# Mutating a nanobody against tRNA 2-thiouridine synthesizing protein A

The target is tRNA 2-thiouridine synthesizing protein A from Kordiimonas, or possibly one domain of it.

Target sequence: MDDTDERFAAHLDVTGMLCPMPVLRTRRKLDDLSPGDMLLVEASDPAVVQDMPAFCSMAGHTLVMARVEGDKYLFEIRKGDADDA

Starting nanobody, numbered sequentially along the chain: QVQLQESGGGLVQAGGSLRLSCAASGSTSNIVGSGWYRQAPGKEREFVAGIFSSGSTNYADSVKGRFTISRDNAKNTVYLQMNSLKPEDTAVYYCAVPAARRAPGSSVVILANLYWGQGTQVTVSS

Predicted starting complex, target first:
């Protein structure tokens, strides 16, 4: 329960949100975090399967894991250094 | 790899109906959901409807009550029934399917790719 939450500085639930909102909300949440922080994102729009890795690559974040649990797509993202991209 | 074949588009009068089909072939056991998207001229692609392997569905507000997504598992085909069509529904409609695989020696199901169909034109005249 709390052990998996200890890896993540934040948890963002964007299930029910549709393109482009899941990626936009992820960007905004990451802006509040520090480099090296982990973010867990839960989403349900199939487009995020393509859009989330693309966003991480372009923004200089690391997509540590992309997986499926039930009706949710889960993304584990480590915030990169904005200036060091 | 997954291949998608869309069909069922065409020209229809406002108030009419169309049924789109998206037939999947190839590594279809890797599919973990399906969605329909549309792109009108000069606009960004938008989500229309989605269905998970569980059968759970989701719709854009602009199509709720008019469009129905469904699936025939025996045929590996996803349908979009479009009723009460309006001129603003005019767009190229694409199906997309996320694919995943089980990691060797693990219960974790890892997302791999999103596959897209070629698109089918829907034109709704006034």
């Amino acid at each position: 329960m709390d052990d998996t939450d200890e890896r993540f500085a934040a948890h963002l639930d964007v299930t029910g949100m549709l393109c482009p909102m899941p990626v936009l909300r992820t960007r905004r949440k990451l802006d509040d975090l520090s480099p090296g922080d982990m973010l867990l994102v839960e989403a349900s729009d199939p487009a995020v399967v393509q859009d989330m890795p693309a966003f991480c690559s372009m923004a200089g974040h690391t997509l540590v894991m992309a997986r499926v649990e039930g009706d949710k797509y889960l993304f584990e993202i480590r915030k990169g250094d904005a200036d060091d991209a | 790899q997954v291949q998608l074949q869309e069909s069922g588009g065409g020209l229809v009068q406002a108030g009419g109906s169309l049924r789109l089909s998206c037939a999947a072939s190839g590594s279809t056991s890797n599919i973990v959901g399906s969605g329909w998207y549309r792109q009108a001229p000069g606009k960004e692609r938008e989500f229309v409807a989605g269905i998970f392997s569980s059968g759970s569905t989701n719709y854009a507000d602009s199509v709720k009550g008019r469009f129905t997504i469904s699936r025939d598992n025996a045929k590996n085909t996803v349908y979009l029934q479009m009723n009460s069509l309006k001129p603003e529904d005019t767009a190229v409609y694409y199906c997309a399917v996320p694919a995943a695989r089980r990691a060797p020696g693990s219960s974790v199901v890892i997302l791999a790719n999103l596959y897209w169909g070629q698109g089918t034109q829907v034109t709704v005249s006034s």

Every structure and outcome here is computed, with a model's assessment of the interface standing in for a binding experiment.

## Valine 109 to threonine, leucine 111 to isoleucine

Putting Thr109 and Ile111 into the binder's CDR3 is predicted to impair binding. In the starting design, Val109 and Leu111 form backbone hydrogen bonds with the target's Val68 and Ala66, respectively. Leu111 also rests against a largely hydrophobic patch including Val49, Tyr73 and Phe75.

The mutant cannot be placed reliably on the target, so the cause is unclear. The starting design remains the template, the best design so far and the basis for the next mutant.

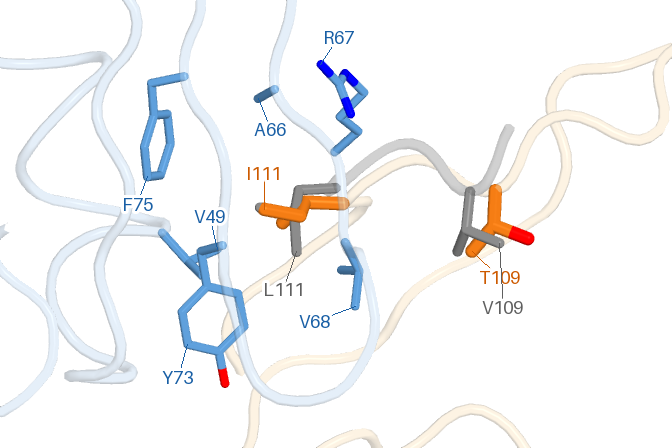
Valine 109 to threonine and leucine 111 to isoleucine near the target's Val49, Ala66, Val68, Tyr73 and Phe75, with old side chains gray, new ones orange and target residues blue. These views use one predicted model apiece and draw its polar contacts as dashes; the text counts only contacts that most of the models share.

## Phenylalanine 52 to methionine, alanine 112 to serine

The combination of Met52 in CDR2 and Ser112 in CDR3 is predicted to be helpful. Phe52 lies against the target's Ser44, Asp71 and Tyr73, whereas methionine keeps only Asp71. Position 112 has no lasting contact in either form.

Meanwhile, the binder's Val32 gains contact with the target's Val68 and a backbone hydrogen bond to Tyr73. Replacing a rigid ring with a flexible chain may let CDR1 settle closer, though this pair cannot separate the mutations' effects. Both enter the template.

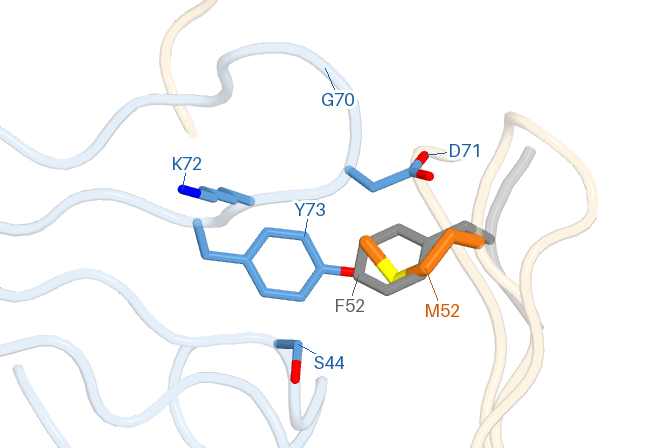
Phenylalanine 52 to methionine beside the target's Ser44, Asp71 and Tyr73.

## Alanine 99 to threonine

Predicted affinity rises with threonine at CDR3 position 99. Neither side chain touches the target consistently, and the binder's Val32 loses its contact with the target's Val68, so the contacts do not explain the gain. The branched threonine may influence the loop's shape. Thr99 is carried forward.

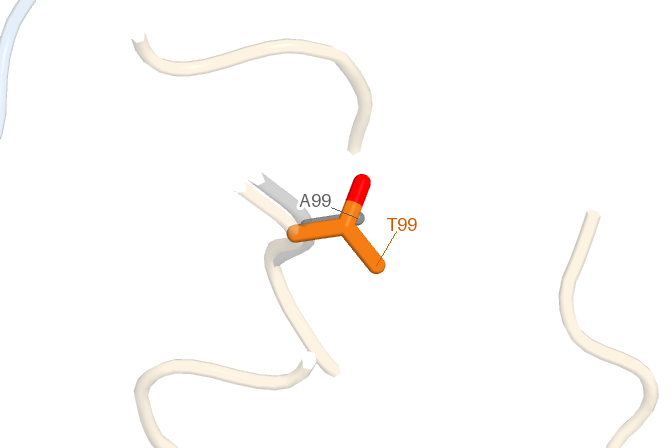
Alanine 99 to threonine, with no target residue close enough to be drawn.

## Serine 54 to asparagine, serine 56 to lysine

Together, Asn54 and Lys56 in CDR2 are predicted to be harmful. The binder's Ser54 hydrogen-bonds to the target's Asp71, including through the backbone, while Ser56 only grazes it. Asn54 stays in contact but loses those bonds.

Lys56 forms a salt bridge with Asp71, and the binder's Met52 reaches the target's Lys72 and Tyr73. These additions apparently cannot replace serine's hydrogen bonds, and the template is unchanged.

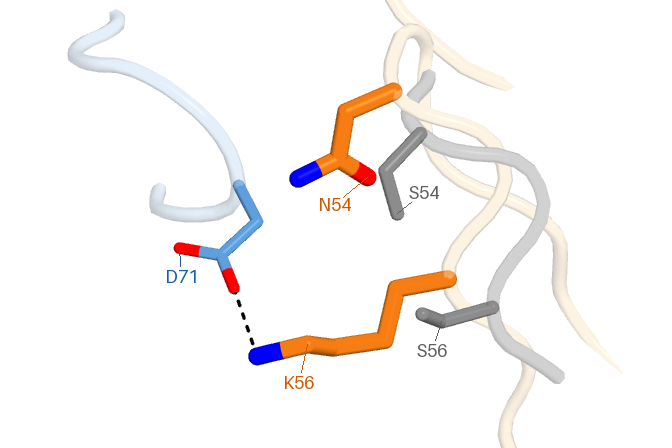
Serine 54 to asparagine and serine 56 to lysine around the target's Asp71.

## Valine 109 to serine, leucine 111 to isoleucine

With Ser109 and Ile111 in CDR3, predicted affinity falls sharply. Serine keeps the backbone hydrogen bond to the target's Val68 but gives up valine's packing there, and isoleucine retains leucine's partners. The binder's Ile110 gains contact with the target's Met65, while Val32 loses its bond to Tyr73.

Less nonpolar surface against Val68 could be costly, as could isoleucine's different shape. Neither mutation is kept.

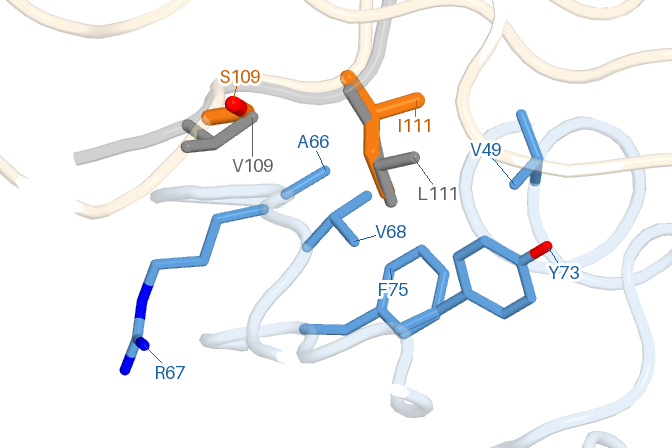
Valine 109 to serine and leucine 111 to isoleucine against the target's Val49, Ala66, Val68, Tyr73 and Phe75.

## Serine 54 to tyrosine, leucine 111 to isoleucine

Pairing Tyr54 with Ile111 is predicted to impair binding severely. The tyrosine lies against the target's Gly70 and Asp71, keeping the backbone hydrogen bond but losing serine's side-chain bond. Ile111 again meets the same residues as leucine.

The binder shifts, however, separating its Leu114 from the target's Ala47 and breaking the bond from its Val32 to Tyr73. Isoleucine has now featured in three setbacks, though never alone. The template stands.

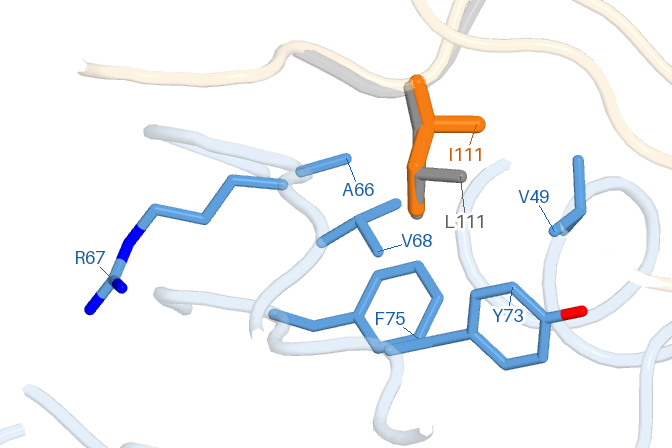
Leucine 111 to isoleucine among the target's Val49, Ala66, Arg67, Val68, Tyr73 and Phe75.

## Serine 54 to aspartate, serine 56 to glycine

Asp54 and Gly56 in CDR2 bring a large drop in predicted affinity. Where serine hydrogen-bonds to the target's Asp71, aspartate places a second negative charge, making repulsion a likely contributor. Glycine loses Ser56's faint contact with Asp71 and may also loosen the loop. Both serines stay.

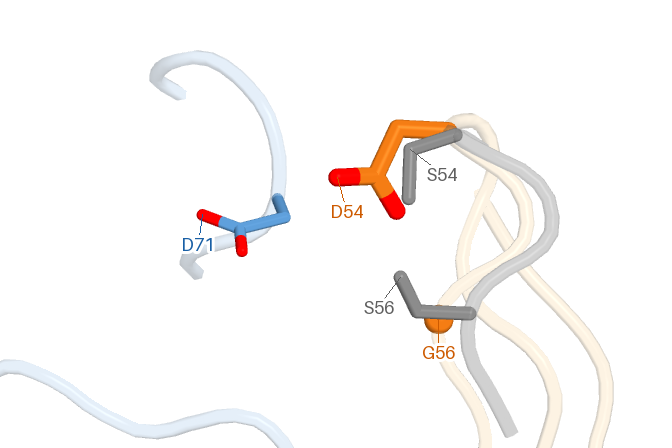
Serine 54 to aspartate and serine 56 to glycine next to the target's Asp71.

## Methionine 52 to phenylalanine

Returning position 52 to phenylalanine is predicted to be harmful. The ring regains the target's Ser44 and Tyr73, but the binder loses backbone hydrogen bonds from Val32 to Tyr73 and from Ser54 to Asp71.

This single mutation isolates a preference for methionine, which stays. Phenylalanine touches more of the target, yet seems to keep its neighbors from bonding well.

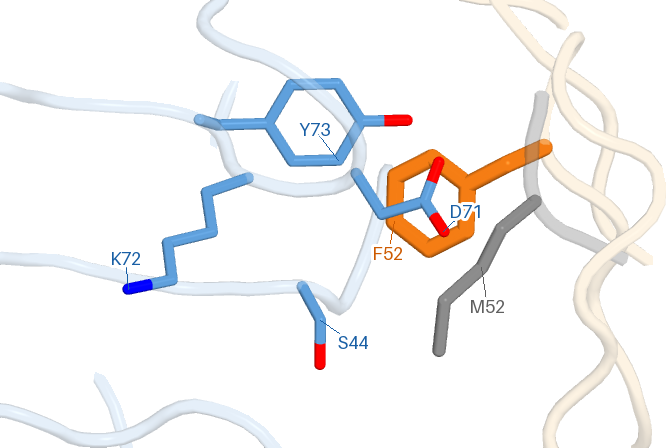
Methionine 52 to phenylalanine near the target's Ser44, Asp71, Lys72 and Tyr73.

## Asparagine 58 to isoleucine, isoleucine 110 to tryptophan

Ile58 in CDR2 with Trp110 in CDR3 is predicted to be very harmful. Both positions are peripheral in the template: Asn58 brushes the target's Gly16 and Leu18, and Ile110 skims the strand from Met65 to Arg67.

The mutant yields no dependable binding arrangement. Tryptophan's bulk could disturb the backbone pairing on either side of it, but no contacts are available to confirm that. The pair is dropped.

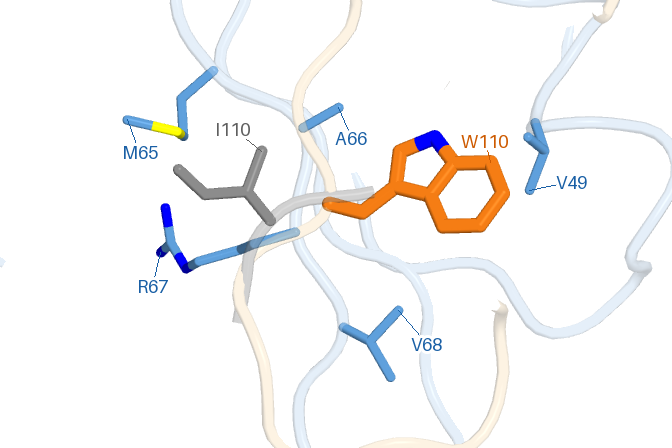
Isoleucine 110 to tryptophan alongside the target's Met65, Ala66 and Arg67.

## Serine 56 to lysine, leucine 114 to serine

Predicted affinity falls steeply with Lys56 and Ser114. In CDR3, Leu114 covers the target's Pro46, Ala47, Val49 and Gln50, a helical surface well suited to a nonpolar side chain. Serine only just reaches Val49 and Gln50, and the binder's Leu111 loses the target's Val68.

This time Lys56 makes no salt bridge, merely grazing Asp71. The lost hydrophobic cover is the likelier cause, and the template is retained.

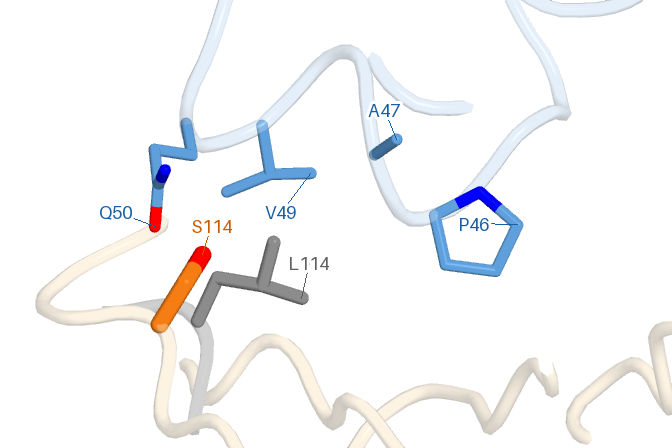
Leucine 114 to serine facing the target's Pro46, Ala47, Val49 and Gln50.

## Valine 109 to arginine, asparagine 113 to threonine

Arg109 and Thr113 in CDR3 are predicted to improve binding. Arginine preserves both the backbone hydrogen bond and the packing with the target's Val68, probably using the nonpolar stem that serine lacks. Position 113 stays in marginal contact with the target's Val49.

The binder's framework Arg45 regains a salt bridge to the target's Asp51 that is also seen in the starting design, while Leu111 loses Val68. Neither mutation can take the credit alone, and both join the template.

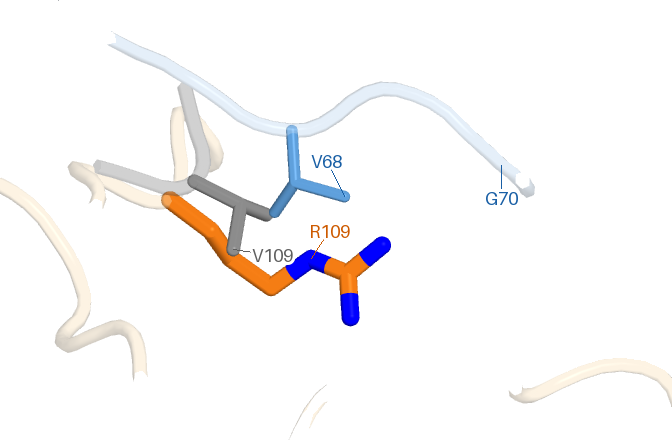
Valine 109 to arginine beside the target's Val68 and Gly70.

## Serine 54 to aspartate, leucine 111 to tyrosine

The mutant carrying Asp54 and Tyr111 is predicted to bind less well. It docks differently, with neither new residue holding a contact. Gone are Ser54's hydrogen bonds to the target's Asp71 and Leu111's packing and backbone bond around Ala66.

Charge repulsion at 54 or crowding at 111 could each disfavor the earlier arrangement. Neither is adopted.

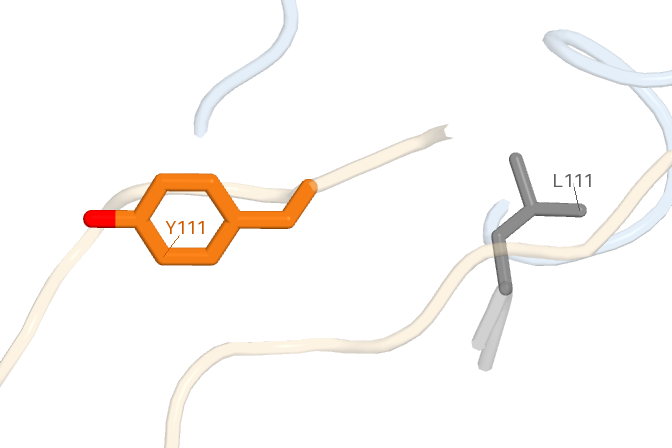
Leucine 111 to tyrosine, with the old binder laid onto the new pose and no target residue near enough to draw.

## Valine 32 to leucine, valine 108 to tyrosine

Leu32 in CDR1 and Tyr108 in CDR3 are predicted to impair binding substantially. The current template's Val32 touches the target's Val68 and makes a backbone hydrogen bond to Tyr73. Leucine touches both but loses the bond, and the binder's Pro98 also parts from Tyr73.

Tyr108 adds the target's Met65 to valine's contact with Arg67. The extra bulk seems a poor trade for the fit around Tyr73, and both valines remain.

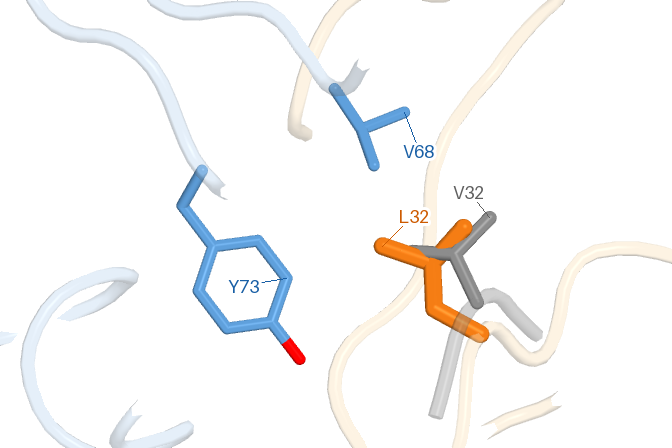
Valine 32 to leucine by the target's Val68 and Tyr73.

## Serine 56 to tyrosine, leucine 114 to arginine

With Tyr56 and Arg114, predicted affinity drops heavily, and the model finds no convincing complex. Arginine would bring a charge to the mostly nonpolar surface at the target's Pro46, Ala47 and Val49, while tyrosine would add bulk near Asp71.

Alongside the Ser114 mutant, this suggests that 114 needs a hydrophobic side chain, although both mutants also alter position 56. The template does not change.

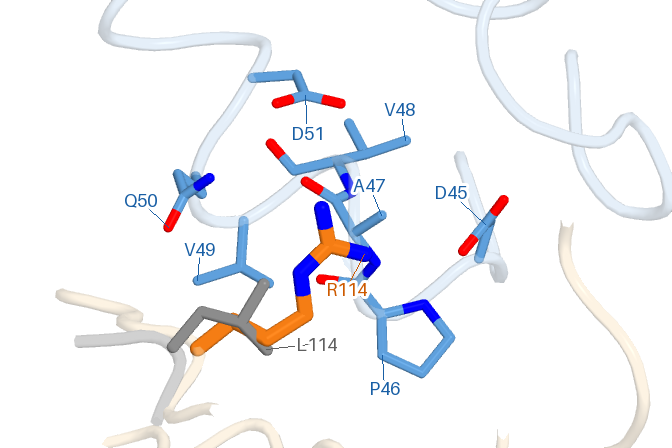
Leucine 114 to arginine, with the variant laid onto the earlier design's pose near the target's Pro46, Ala47, Val49 and Gln50.

## Valine 32 to glutamate, methionine 52 to arginine

Introducing Glu32 and Arg52 is predicted to be strongly harmful. Glutamate keeps valine's contacts with the target's Val68 and Tyr73. Arginine still touches Asp71 and adds a hydrogen bond to Ser44, and the binder's Leu111 recovers Val68.

These contacts do not account for the decline. One possibility is the cost of shielding charged groups from water without forming a salt bridge. Val32 and Met52 stay.

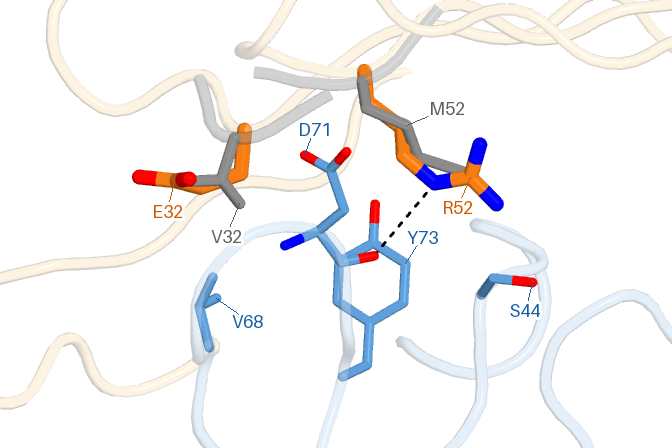
Valine 32 to glutamate and methionine 52 to arginine near the target's Ser44, Val68, Asp71 and Tyr73.

## Isoleucine 110 to leucine

Leucine at CDR3 position 110 is predicted to impair binding. It sits more firmly against the target's Met65 than isoleucine does. The binder's Met52 also gains contact with Tyr73, and its Ser56 a hydrogen bond to Asp71.

However, the binder's Arg45 loses its salt bridge to Asp51, and its Val32 and Ser54 lose their backbone bonds to Tyr73 and Asp71. Even a subtle change at this edge appears to reseat distant parts of the interface. Ile110 is retained.

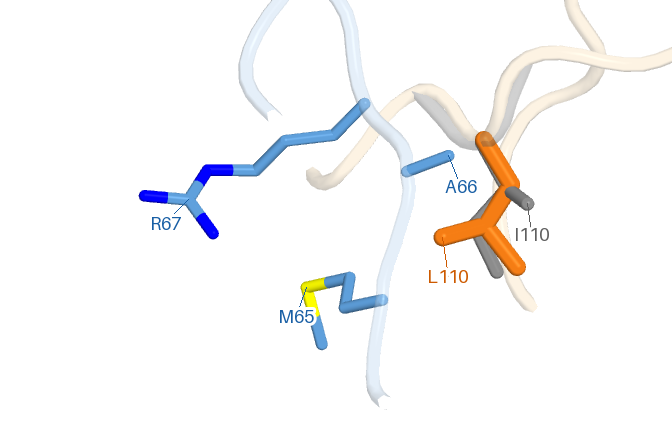
Isoleucine 110 to leucine along the target's Met65, Ala66 and Arg67.

## Methionine 52 to histidine, leucine 111 to aspartate

His52 with Asp111 is predicted to be highly harmful, and no reliable complex emerges. Aspartate would put a negative charge where leucine meets the target's Val49, Tyr73 and Phe75, a plausible source of trouble. Histidine also puts a ring back at 52, where phenylalanine fares worse than methionine. Neither is carried forward.

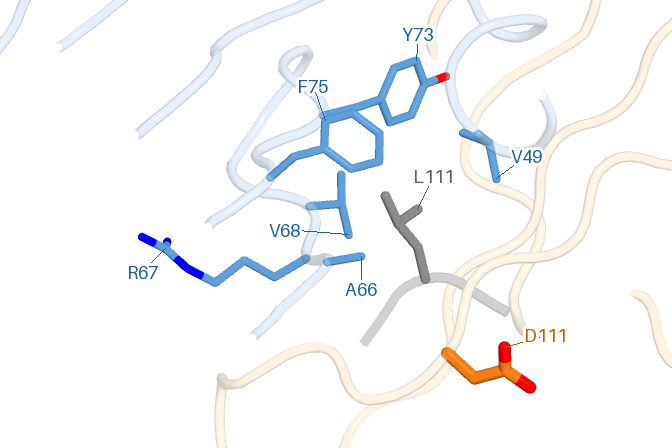
Leucine 111 to aspartate, with the variant laid onto the earlier design's pose by the target's Val49, Ala66, Tyr73 and Phe75.

## Alanine 100 to leucine

Predicted affinity plunges with leucine at CDR3 position 100. Alanine makes only glancing contact with the target's Val68, and the mutant has no trustworthy placement to inspect. There may be too little room for leucine, either against the target or within the loop. Ala100 stays.

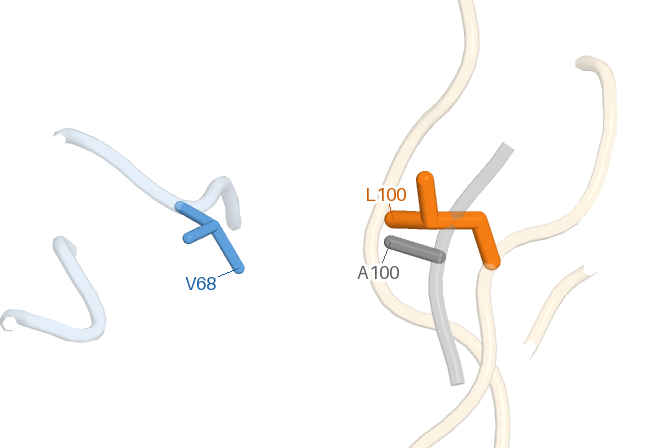
Alanine 100 to leucine near the target's Val68.

## The final design

The best design carries phenylalanine 52 to methionine, alanine 99 to threonine, valine 109 to arginine, alanine 112 to serine and asparagine 113 to threonine. Its interface is modelled with confidence, and it is predicted to bind far better than the starting nanobody.

Final sequence: QVQLQESGGGLVQAGGSLRLSCAASGSTSNIVGSGWYRQAPGKEREFVAGIMSSGSTNYADSVKGRFTISRDNAKNTVYLQMNSLKPEDTAVYYCAVPTARRAPGSSVRILSTLYWGQGTQVTVSS

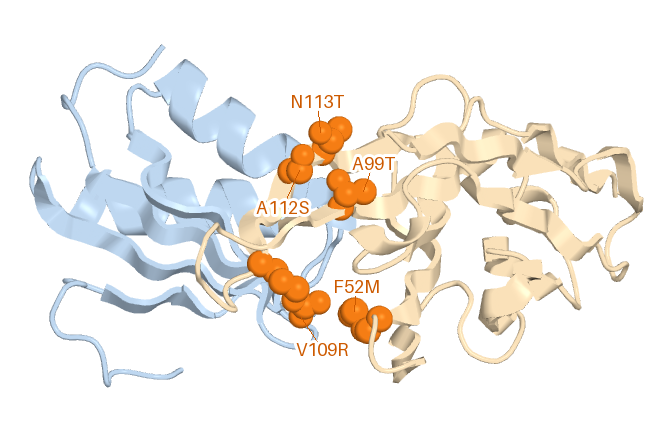
The final complex, with the target pale blue, the binder pale orange and side chains that differ from the start as orange spheres.

## What this target wants from a binder

The predictions favor a CDR3 that pairs its backbone with the target's Ala66 and Val68 and covers the neighboring hydrophobic surface. That means leucine at binder position 111 against Val49, Tyr73 and Phase75's ring, and leucine at 114 against Pro46, Ala47 and Val49, supported by Pro98. Every replacement of these leucines fares worse, though always with a second mutation. Position 109 seems to need a side chain that can lie against Val68, as valine and arginine do.

Around the target's Asp71 and Tyr73, the predictions favor a small hydrogen-bonding serine at binder position 54, flexible methionine at 52 and compact valine at 32. Threonine is preferred to alanine at 99, despite making no lasting contact. The binder's framework completes the modelled interface, with Tyr37 hydrogen-bonding to the target's Asp45 and Ala47, Phe47 touching Leu18, Trp116 bonding to Gln50 and Arg45 pairing with Asp51.

The predictions argue against negative charge next to Asp71, polar or charged replacements for the two leucines, and extra bulk at position 100. Be wary, too, of changing Ile110, or of any added contact that costs the backbone hydrogen bonds at positions 32 and 54.